Engineer: The target is a DUF6176 family protein from Weissella, possibly a single domain of it: MHTELTKFYIRPGKEARVHDWMSFLSEHLSEVSLTLPAEHIFIESVFYEEQAEKPCLYWFTVETNGGRDVEKSPDWIDKEHIAYWNECIDNSREPINLTALMTCFAPRVKENMSTQPNLKHSVHIND

The starting design is a 64-residue minibinder: DLSGKSPEERERLRRRAEAIYADGQREYDETAARAAGGPTEDEEDLLLMYTFARNLALEVLAEL

Predicted complex (target, then binder):
């Protein structure tokens, strides 16, 4: 389990559309959460840095190896996400992958991630 | 909170959560079989991911 951080530049004039994009994801968190297992992502977080000349996003993940590429996802939420990506991200600029120097997980984090949930009612999947 | 979703949206979300659970179970079993006798660190993380995926799917299904 490791962390990744990637910097992406925003197309000039698309800053408001980036906020629409993040609001869209936030309104659909159950659908977004269900995309994470196939990508082998435990945590995904997006940060915005407002600068006078070159606004950018930082895309942070906690993940493990062998995840599916989001561009190959059949899911409607990922297709909408990619559409926002293509509108908002400046593809003429190379993304910057920052080097992770140190990551610390509190000892109980992995234990809590594997704990079976306390369900409000029975769930039936045996078909 | 799923109260604002249409019956069609909820059914689509249900089918997707069931698929995630089924995939997570299959991937867990395949990884555990490969890791018989002692999982590598990568295999331990994969088993954690697939357990997480099944538990996530159960939480979503419980809300529908």
């Amino acid at each position: 389990m490791h962390t990744e951080l990637t910097k992406f530049y925003i197309r000039p004039g698309k800053e408001a559309r980036v906020h629409d994009w993040m609001s869209f994801l936030s309104e659909h968190l159950s659908e977004v959460s269900l995309t994470l297992p196939a990508e082998h992502i435990f945590i995904e977080s997006v940060f915005y840095e407002e600068q006078a000349e070159k606004p950018c996003l930082y895309w942070f993940t906690v993940e493990t190896n062998g995840g599916r590429d989001v561009e190959k996802s059949p899911d409607w939420i990922d297709k909408e996400h990619i559409a926002y990506w293509n509108e908002c991200i400046d593809n003429s600029r190379e993304p910057i992958n920052l080097t992770a120097l140190m990551t610390c997980f509190a000892p109980r984090v992995k234990e809590n991630m594997s704990t079976q949930p306390n369900l409000k009612h029975s769930v039936h999947i045996n078909d | 909170d799923l109260s604002g979703k249409s019956p069609e949206e909820r059914e689509r979300l249900r089918r997707r959560a069931e698929a995630i659970y089924a995939d997570g179970q299959r991937e867990y079993d395949e990884t555990a079989a490969r890791a018989a006798g002692g999982p590598t660190e990568d295999e331990e993380d994969l088993l954690l991911m697939y357990t997480f995926a099944r538990n996530l799917a159960l939480e979503v299904l419980a809300e529908l």

Where do they meet?

Analyst: The binder's first helix lies against the target's Ser30, Glu31, Leu34, Asp75 and Trp76. Its second covers target residues Pro37 and His40 to Phe42, plus a stretch from Lys110 to Ile125. Nothing here is measured: structures are predicted, and each effect is judged from a model's view of the interface. Every step is compared with the template, the best design so far.

Engineer: What does changing the binder's valine 60 to isoleucine do?

Analyst: The model finds binding about as likely, so the template stays. In the second helix, Ile60 keeps valine's contact with the target's Leu34 and reaches Ser30, but binder Phe52 slips off target Phe42. The extra carbon seems tolerated without helping.

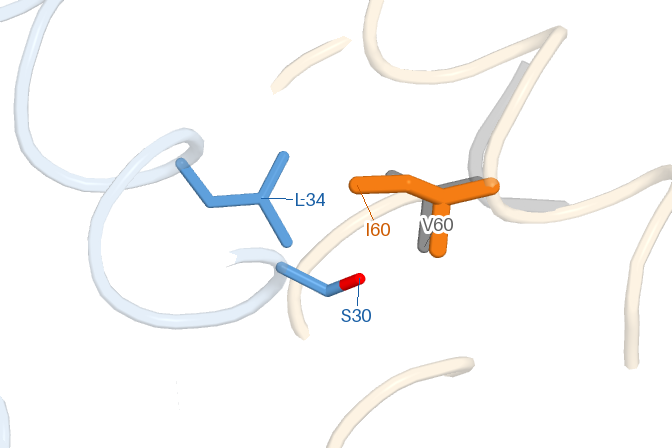
Valine 60 to isoleucine near target Ser30 and Leu34, with the old side chain gray, the new one orange and target residues blue. These views use one predicted model apiece and draw its polar contacts as dashes; the text counts only contacts that most of the models share.

Engineer: And methionine 49 to phenylalanine?

Analyst: Binding becomes much less likely, by the model. Met49, in the second helix, nestles against the target's Pro37, His40, Ile41 and Phe42. With phenylalanine, the binder cannot be placed reliably. A rigid ring probably cannot follow a surface that flexible methionine fits.

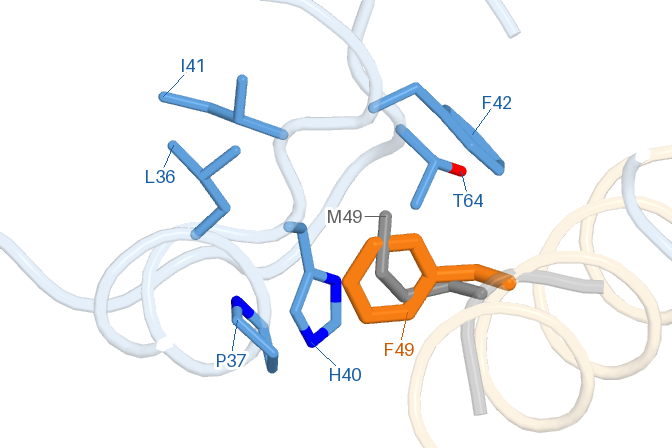
Methionine 49 to phenylalanine, with target Pro37, His40, Ile41 and Phe42.

Engineer: What about alanine 17 to phenylalanine, in the first helix?

Analyst: The predicted chance of binding falls sharply. Ala17 rests against the target's Leu34, and the variant has no dependable docked arrangement. There is probably too little room for a ring.

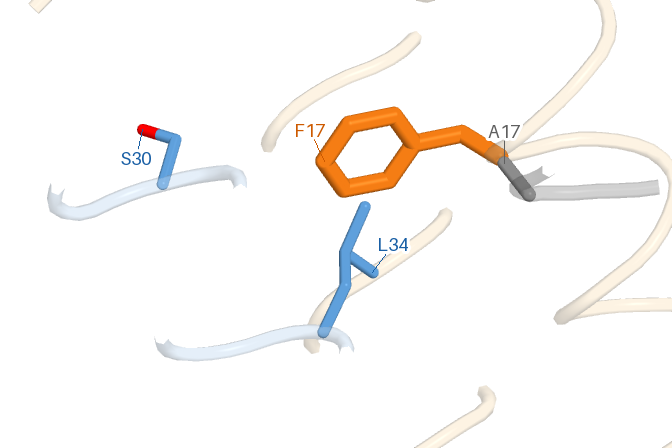
Alanine 17 to phenylalanine beside target Ser30 and Leu34.

Engineer: Suppose we combine arginine 16 to methionine, leucine 48 to lysine and alanine 62 to proline.

Analyst: That design is less likely to bind, by the model. Met16 still touches the target's Leu34 but cannot form arginine's salt bridge with Asp75. Lys48 only grazes the target's Phe42, Met113 and Ser114, where leucine sat snugly. Pro62, a poor helix former, trades target Leu119 for Val123. Any of these could contribute.

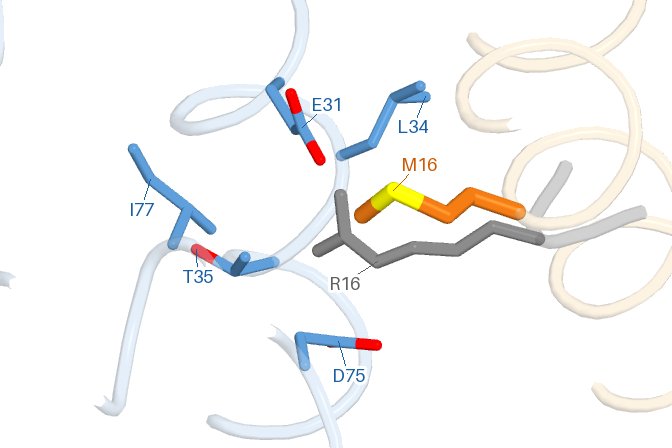
Arginine 16 to methionine near target Glu31, Leu34 and Asp75.

Engineer: How does lysine 5 to arginine fare?

Analyst: The model makes it more likely to bind, and it becomes the template. Both versions of this loop residue form a salt bridge with the target's Glu31, so that contact alone doesn't explain the gain. Arginine's broader charged group may offer more ways to hydrogen bond.

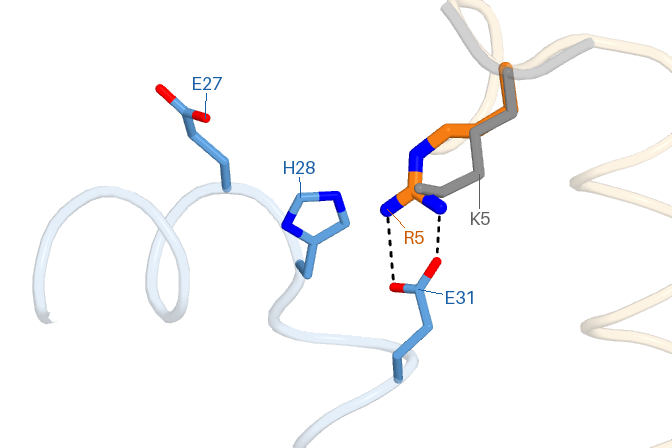
Lysine 5 to arginine, with target Glu27, His28 and Glu31.

Engineer: And isoleucine 20 to valine?

Analyst: The predicted likelihood of binding rises, so Val20 joins Arg5 in the template. This first-helix residue keeps its contact with the target's Leu34 and gives up Pro37. A smaller hydrophobic side chain may let the helix settle more comfortably.

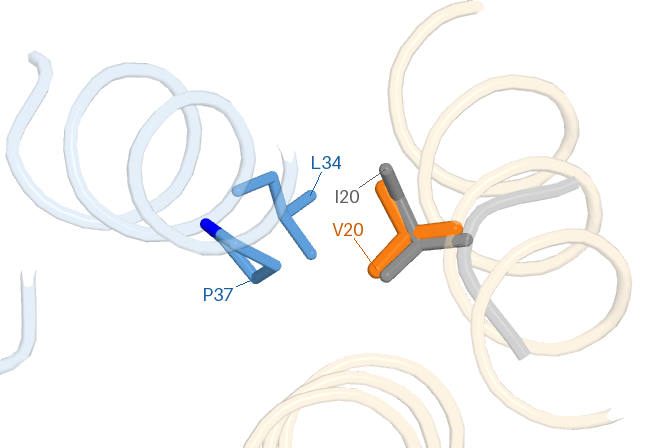
Isoleucine 20 to valine beside target Leu34 and Pro37.

Engineer: What happens with alanine 53 to valine?

Analyst: By the model, that binder is far less likely to bind. Both residues touch the target's Pro37 from the second helix, so the contacts offer no explanation. Valine's branched side chain may crowd a close approach.

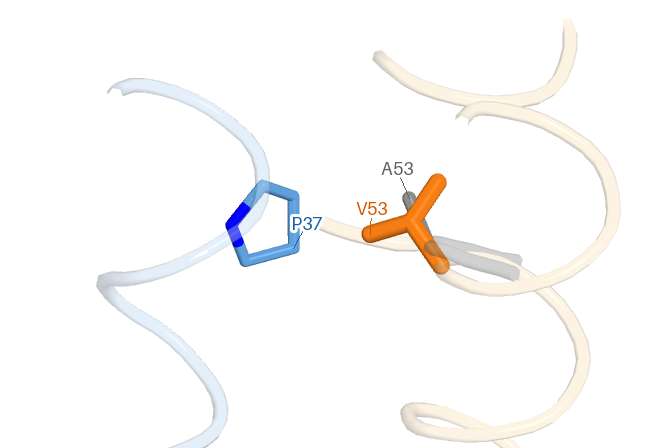
Alanine 53 to valine against target Pro37.

Engineer: And leucine 2 to aspartate, in the opening loop?

Analyst: Binding is predicted to be about equally likely, and Leu2 stays. Either residue only brushes the target's Ser30. Binder Arg5 loses a hydrogen bond it makes in the template to the backbone of target Glu27, at no evident cost.

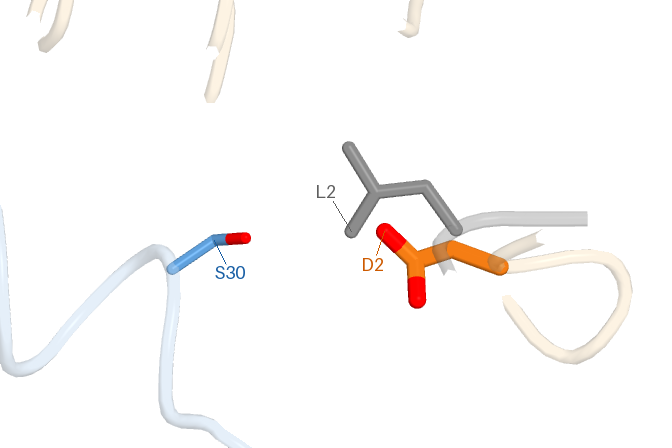
Leucine 2 to aspartate near target Ser30.

Engineer: Take arginine 16 to lysine, alanine 19 to glutamate and proline 39 to alanine together.

Analyst: The result is more likely to bind, by the model, and all three enter the template. Lys16 keeps the salt bridge with the target's Asp75 and the contact with Leu34, and remains near positively charged Arg68. Positions 19, in the first helix, and 39, in a loop, have no lasting target contact before or after. The contacts don't explain the gain, and no single change can take the credit.

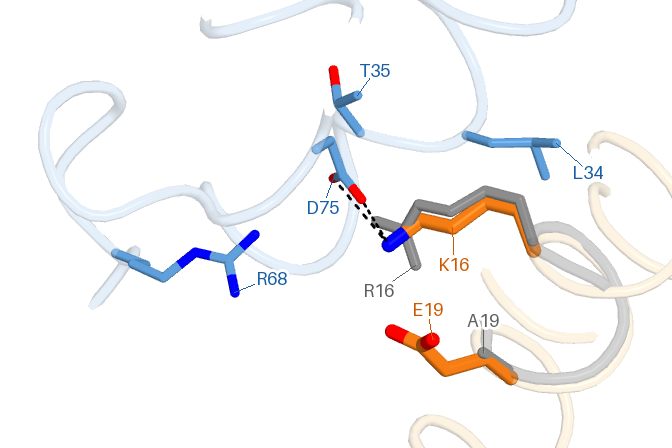
Arginine 16 to lysine and alanine 19 to glutamate, with target Leu34, Arg68 and Asp75.

Engineer: What about arginine 5 to asparagine, leucine 48 to phenylalanine and leucine 56 to tyrosine?

Analyst: Together they lower the modelled chance of binding. Short, neutral Asn5 loses the target's Glu27 and Glu31. Phe48 keeps target Phe42 and Met113 but drops Lys110 and Ser114. Tyr56 hydrogen bonds to target Ser30 but leaves Pro37. The whole binder shifts, perhaps to accommodate the rings, though the lost charge could matter too.

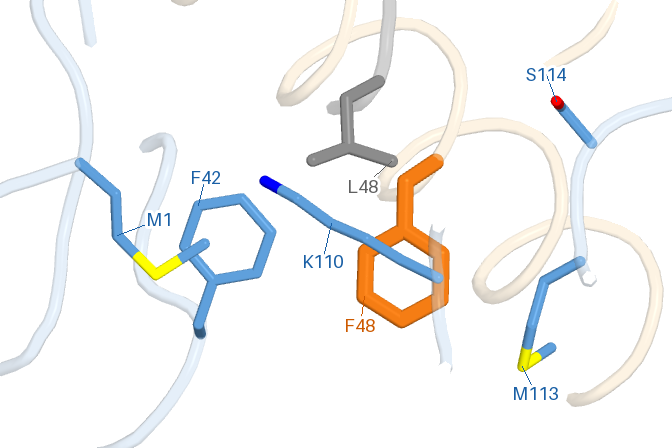
Leucine 48 to phenylalanine, with target Phe42, Lys110, Met113 and Ser114.

Engineer: And arginine 12 to isoleucine, leucine 46 to isoleucine and leucine 48 to proline?

Analyst: The model considers this combination less likely to bind. Ile12 hardly reaches the target's Trp76, which arginine lay against, while Ile46 moves closer to target His40. Pro48 loses most of leucine's packing and may distort the second helix. Nearby, binder Asp45 loses its salt bridge with target Lys110. Proline is a plausible cause, but it isn't isolated.

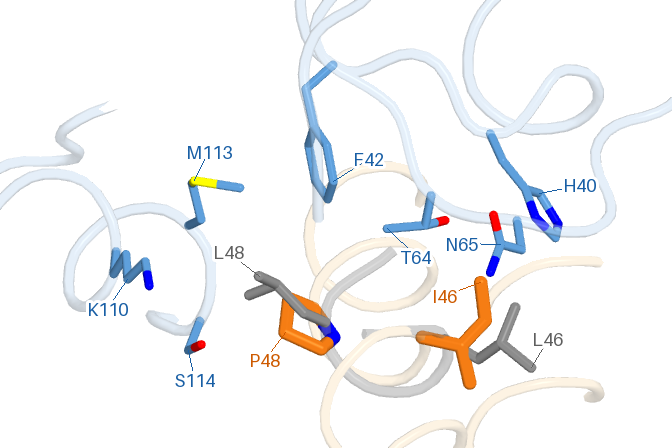
Leucine 48 to proline and leucine 46 to isoleucine near target His40, Phe42 and Met113.

Engineer: What of leucine 13 to isoleucine?

Analyst: The predicted odds of binding hardly move, so Leu13 remains. In the first helix, isoleucine keeps the target's Glu31 but loses Ser30. Binder Arg5 switches its salt bridge to target Glu27, while binder Arg12 takes over Glu31, which may compensate.

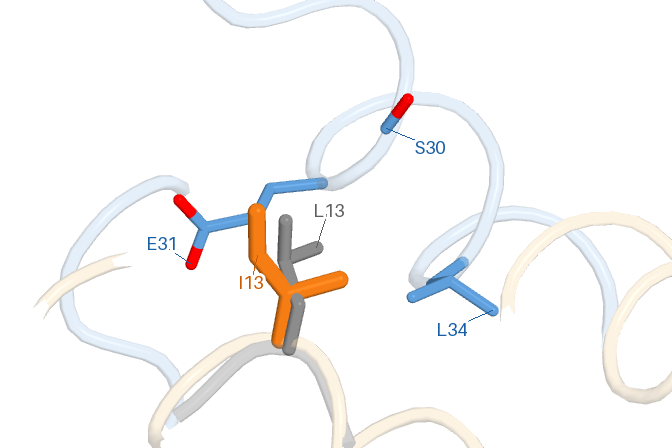
Leucine 13 to isoleucine, with target Ser30, Glu31 and Leu34.

Engineer: Consider aspartate 45 to methionine, methionine 49 to histidine and glutamate 59 to methionine.

Analyst: These leave the design much less likely to bind, by the model. Met45 loses aspartate's salt bridge with the target's Lys110 and its hydrogen bond to the backbone of Met1. His49 hydrogen bonds to the backbone of target Pro37 but loses Ile41. Met59 touches target Pro117, as glutamate did. The losses at 45 and 49 are both plausible causes.

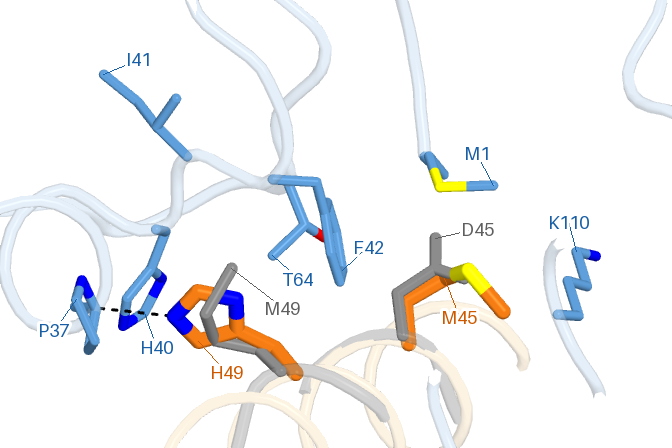
Methionine 49 to histidine and aspartate 45 to methionine, with target Met1, Pro37, Ile41 and Lys110.

Engineer: How about methionine 49 to glutamine alone?

Analyst: The model has it less likely to bind. Gln49 keeps the target's His40 and Phe42 and hydrogen bonds to Thr64, but lets go of Pro37 and Ile41. Taken with phenylalanine and histidine, this suggests the spot wants a side chain that is both flexible and nonpolar.

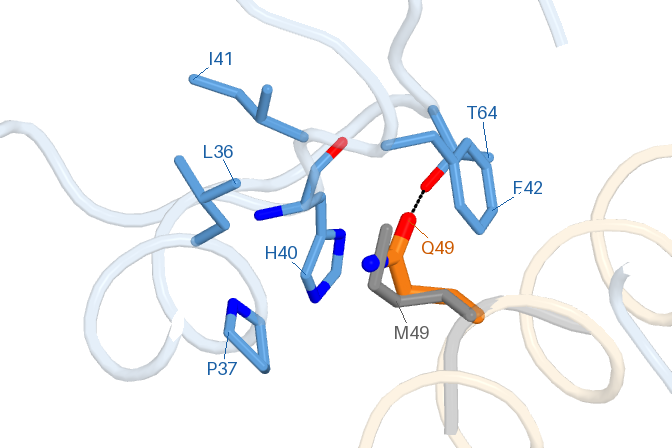
Methionine 49 to glutamine, with target Pro37, His40, Ile41, Phe42 and Thr64.

Engineer: And alanine 57 to glutamate?

Analyst: Binding is far less likely in the prediction. Ala57, in the second helix, just grazes the target's Leu34, and glutamate finds no stable partner. Binder Phe52 and Leu61 lose target Phe42 and Val123, respectively. A larger, charged residue may disturb how this helix sits.

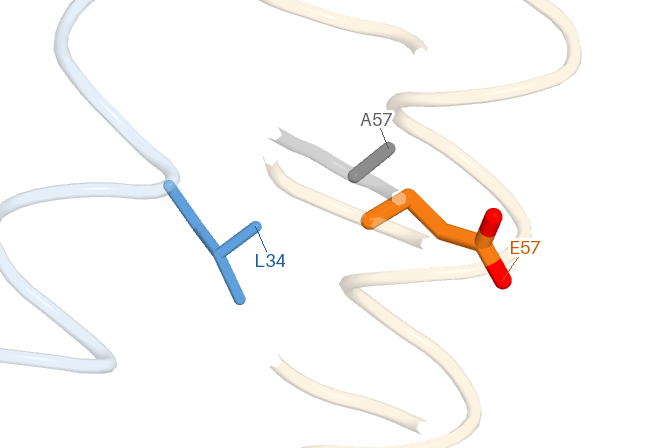
Alanine 57 to glutamate near target Leu34.

Engineer: What does lysine 16 to leucine do?

Analyst: It makes binding less likely, by the model. Leu16 touches the target's Glu31 and Leu34 but cannot pair with Asp75, and binder Glu19 now lies near that same negative charge. As methionine hinted earlier, a positive charge seems useful here.

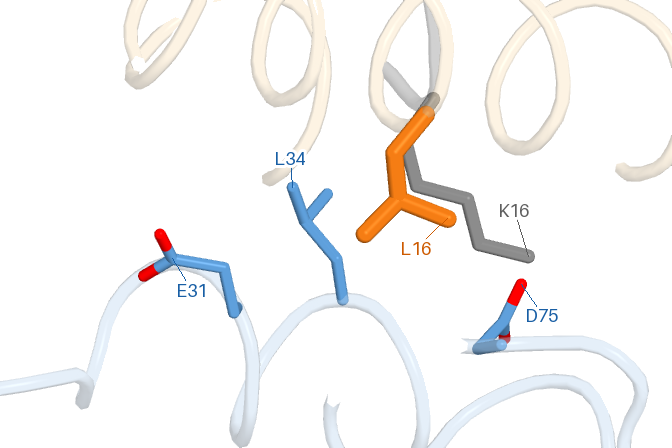
Lysine 16 to leucine, with target Glu31, Leu34 and Asp75.

Engineer: And valine 20 to glutamine?

Analyst: The modelled likelihood of binding drops steeply. Gln20 touches the target's Leu34 and reaches Pro37, as isoleucine did, but brings a polar amide against those hydrophobic residues. Covering it without a hydrogen-bond partner is probably costly.

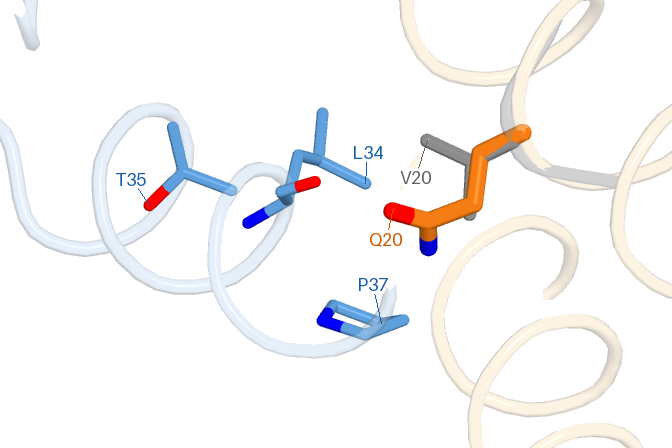
Valine 20 to glutamine, with target Leu34, Thr35 and Pro37.

Engineer: Which design comes out best overall?

Analyst: The one carrying lysine 5 to arginine, arginine 16 to lysine, alanine 19 to glutamate, isoleucine 20 to valine and proline 39 to alanine. By the model, it is much more likely to bind than the start, and its interface is predicted with confidence.

Its sequence is: DLSGRSPEERERLRRKAEEVYADGQREYDETAARAAGGATEDEEDLLLMYTFARNLALEVLAEL

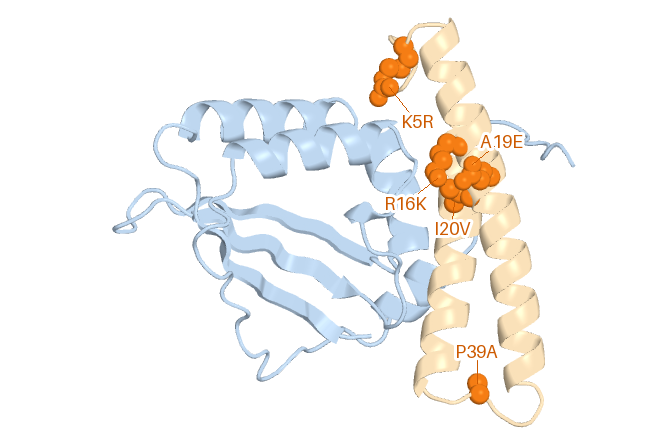
The final complex, with the target pale blue, the binder pale orange and side chains that differ from the start as orange spheres.

Engineer: So what does this target want from a binder?

Analyst: The predictions favor compact, nonpolar side chains around the target's Leu34 and Pro37: valine at binder position 20 and alanine at 17, 53 and 57. They favor flexible methionine at 49, against target Pro37 and His40 to Phe42. Positive charges suit the edge, with arginine at 5 for target Glu31 and lysine at 16 for Asp75.

Binder Leu48, against target Phe42 and Met113, and Asp45, paired with target Lys110, look worth keeping, though they change only in combinations. Positions 2, 13 and 60 tolerate the substitutions tried. The predictions argue against enlarging those three alanines, putting polar groups at 20 or 49, placing a ring at 49, or removing the charge at 16.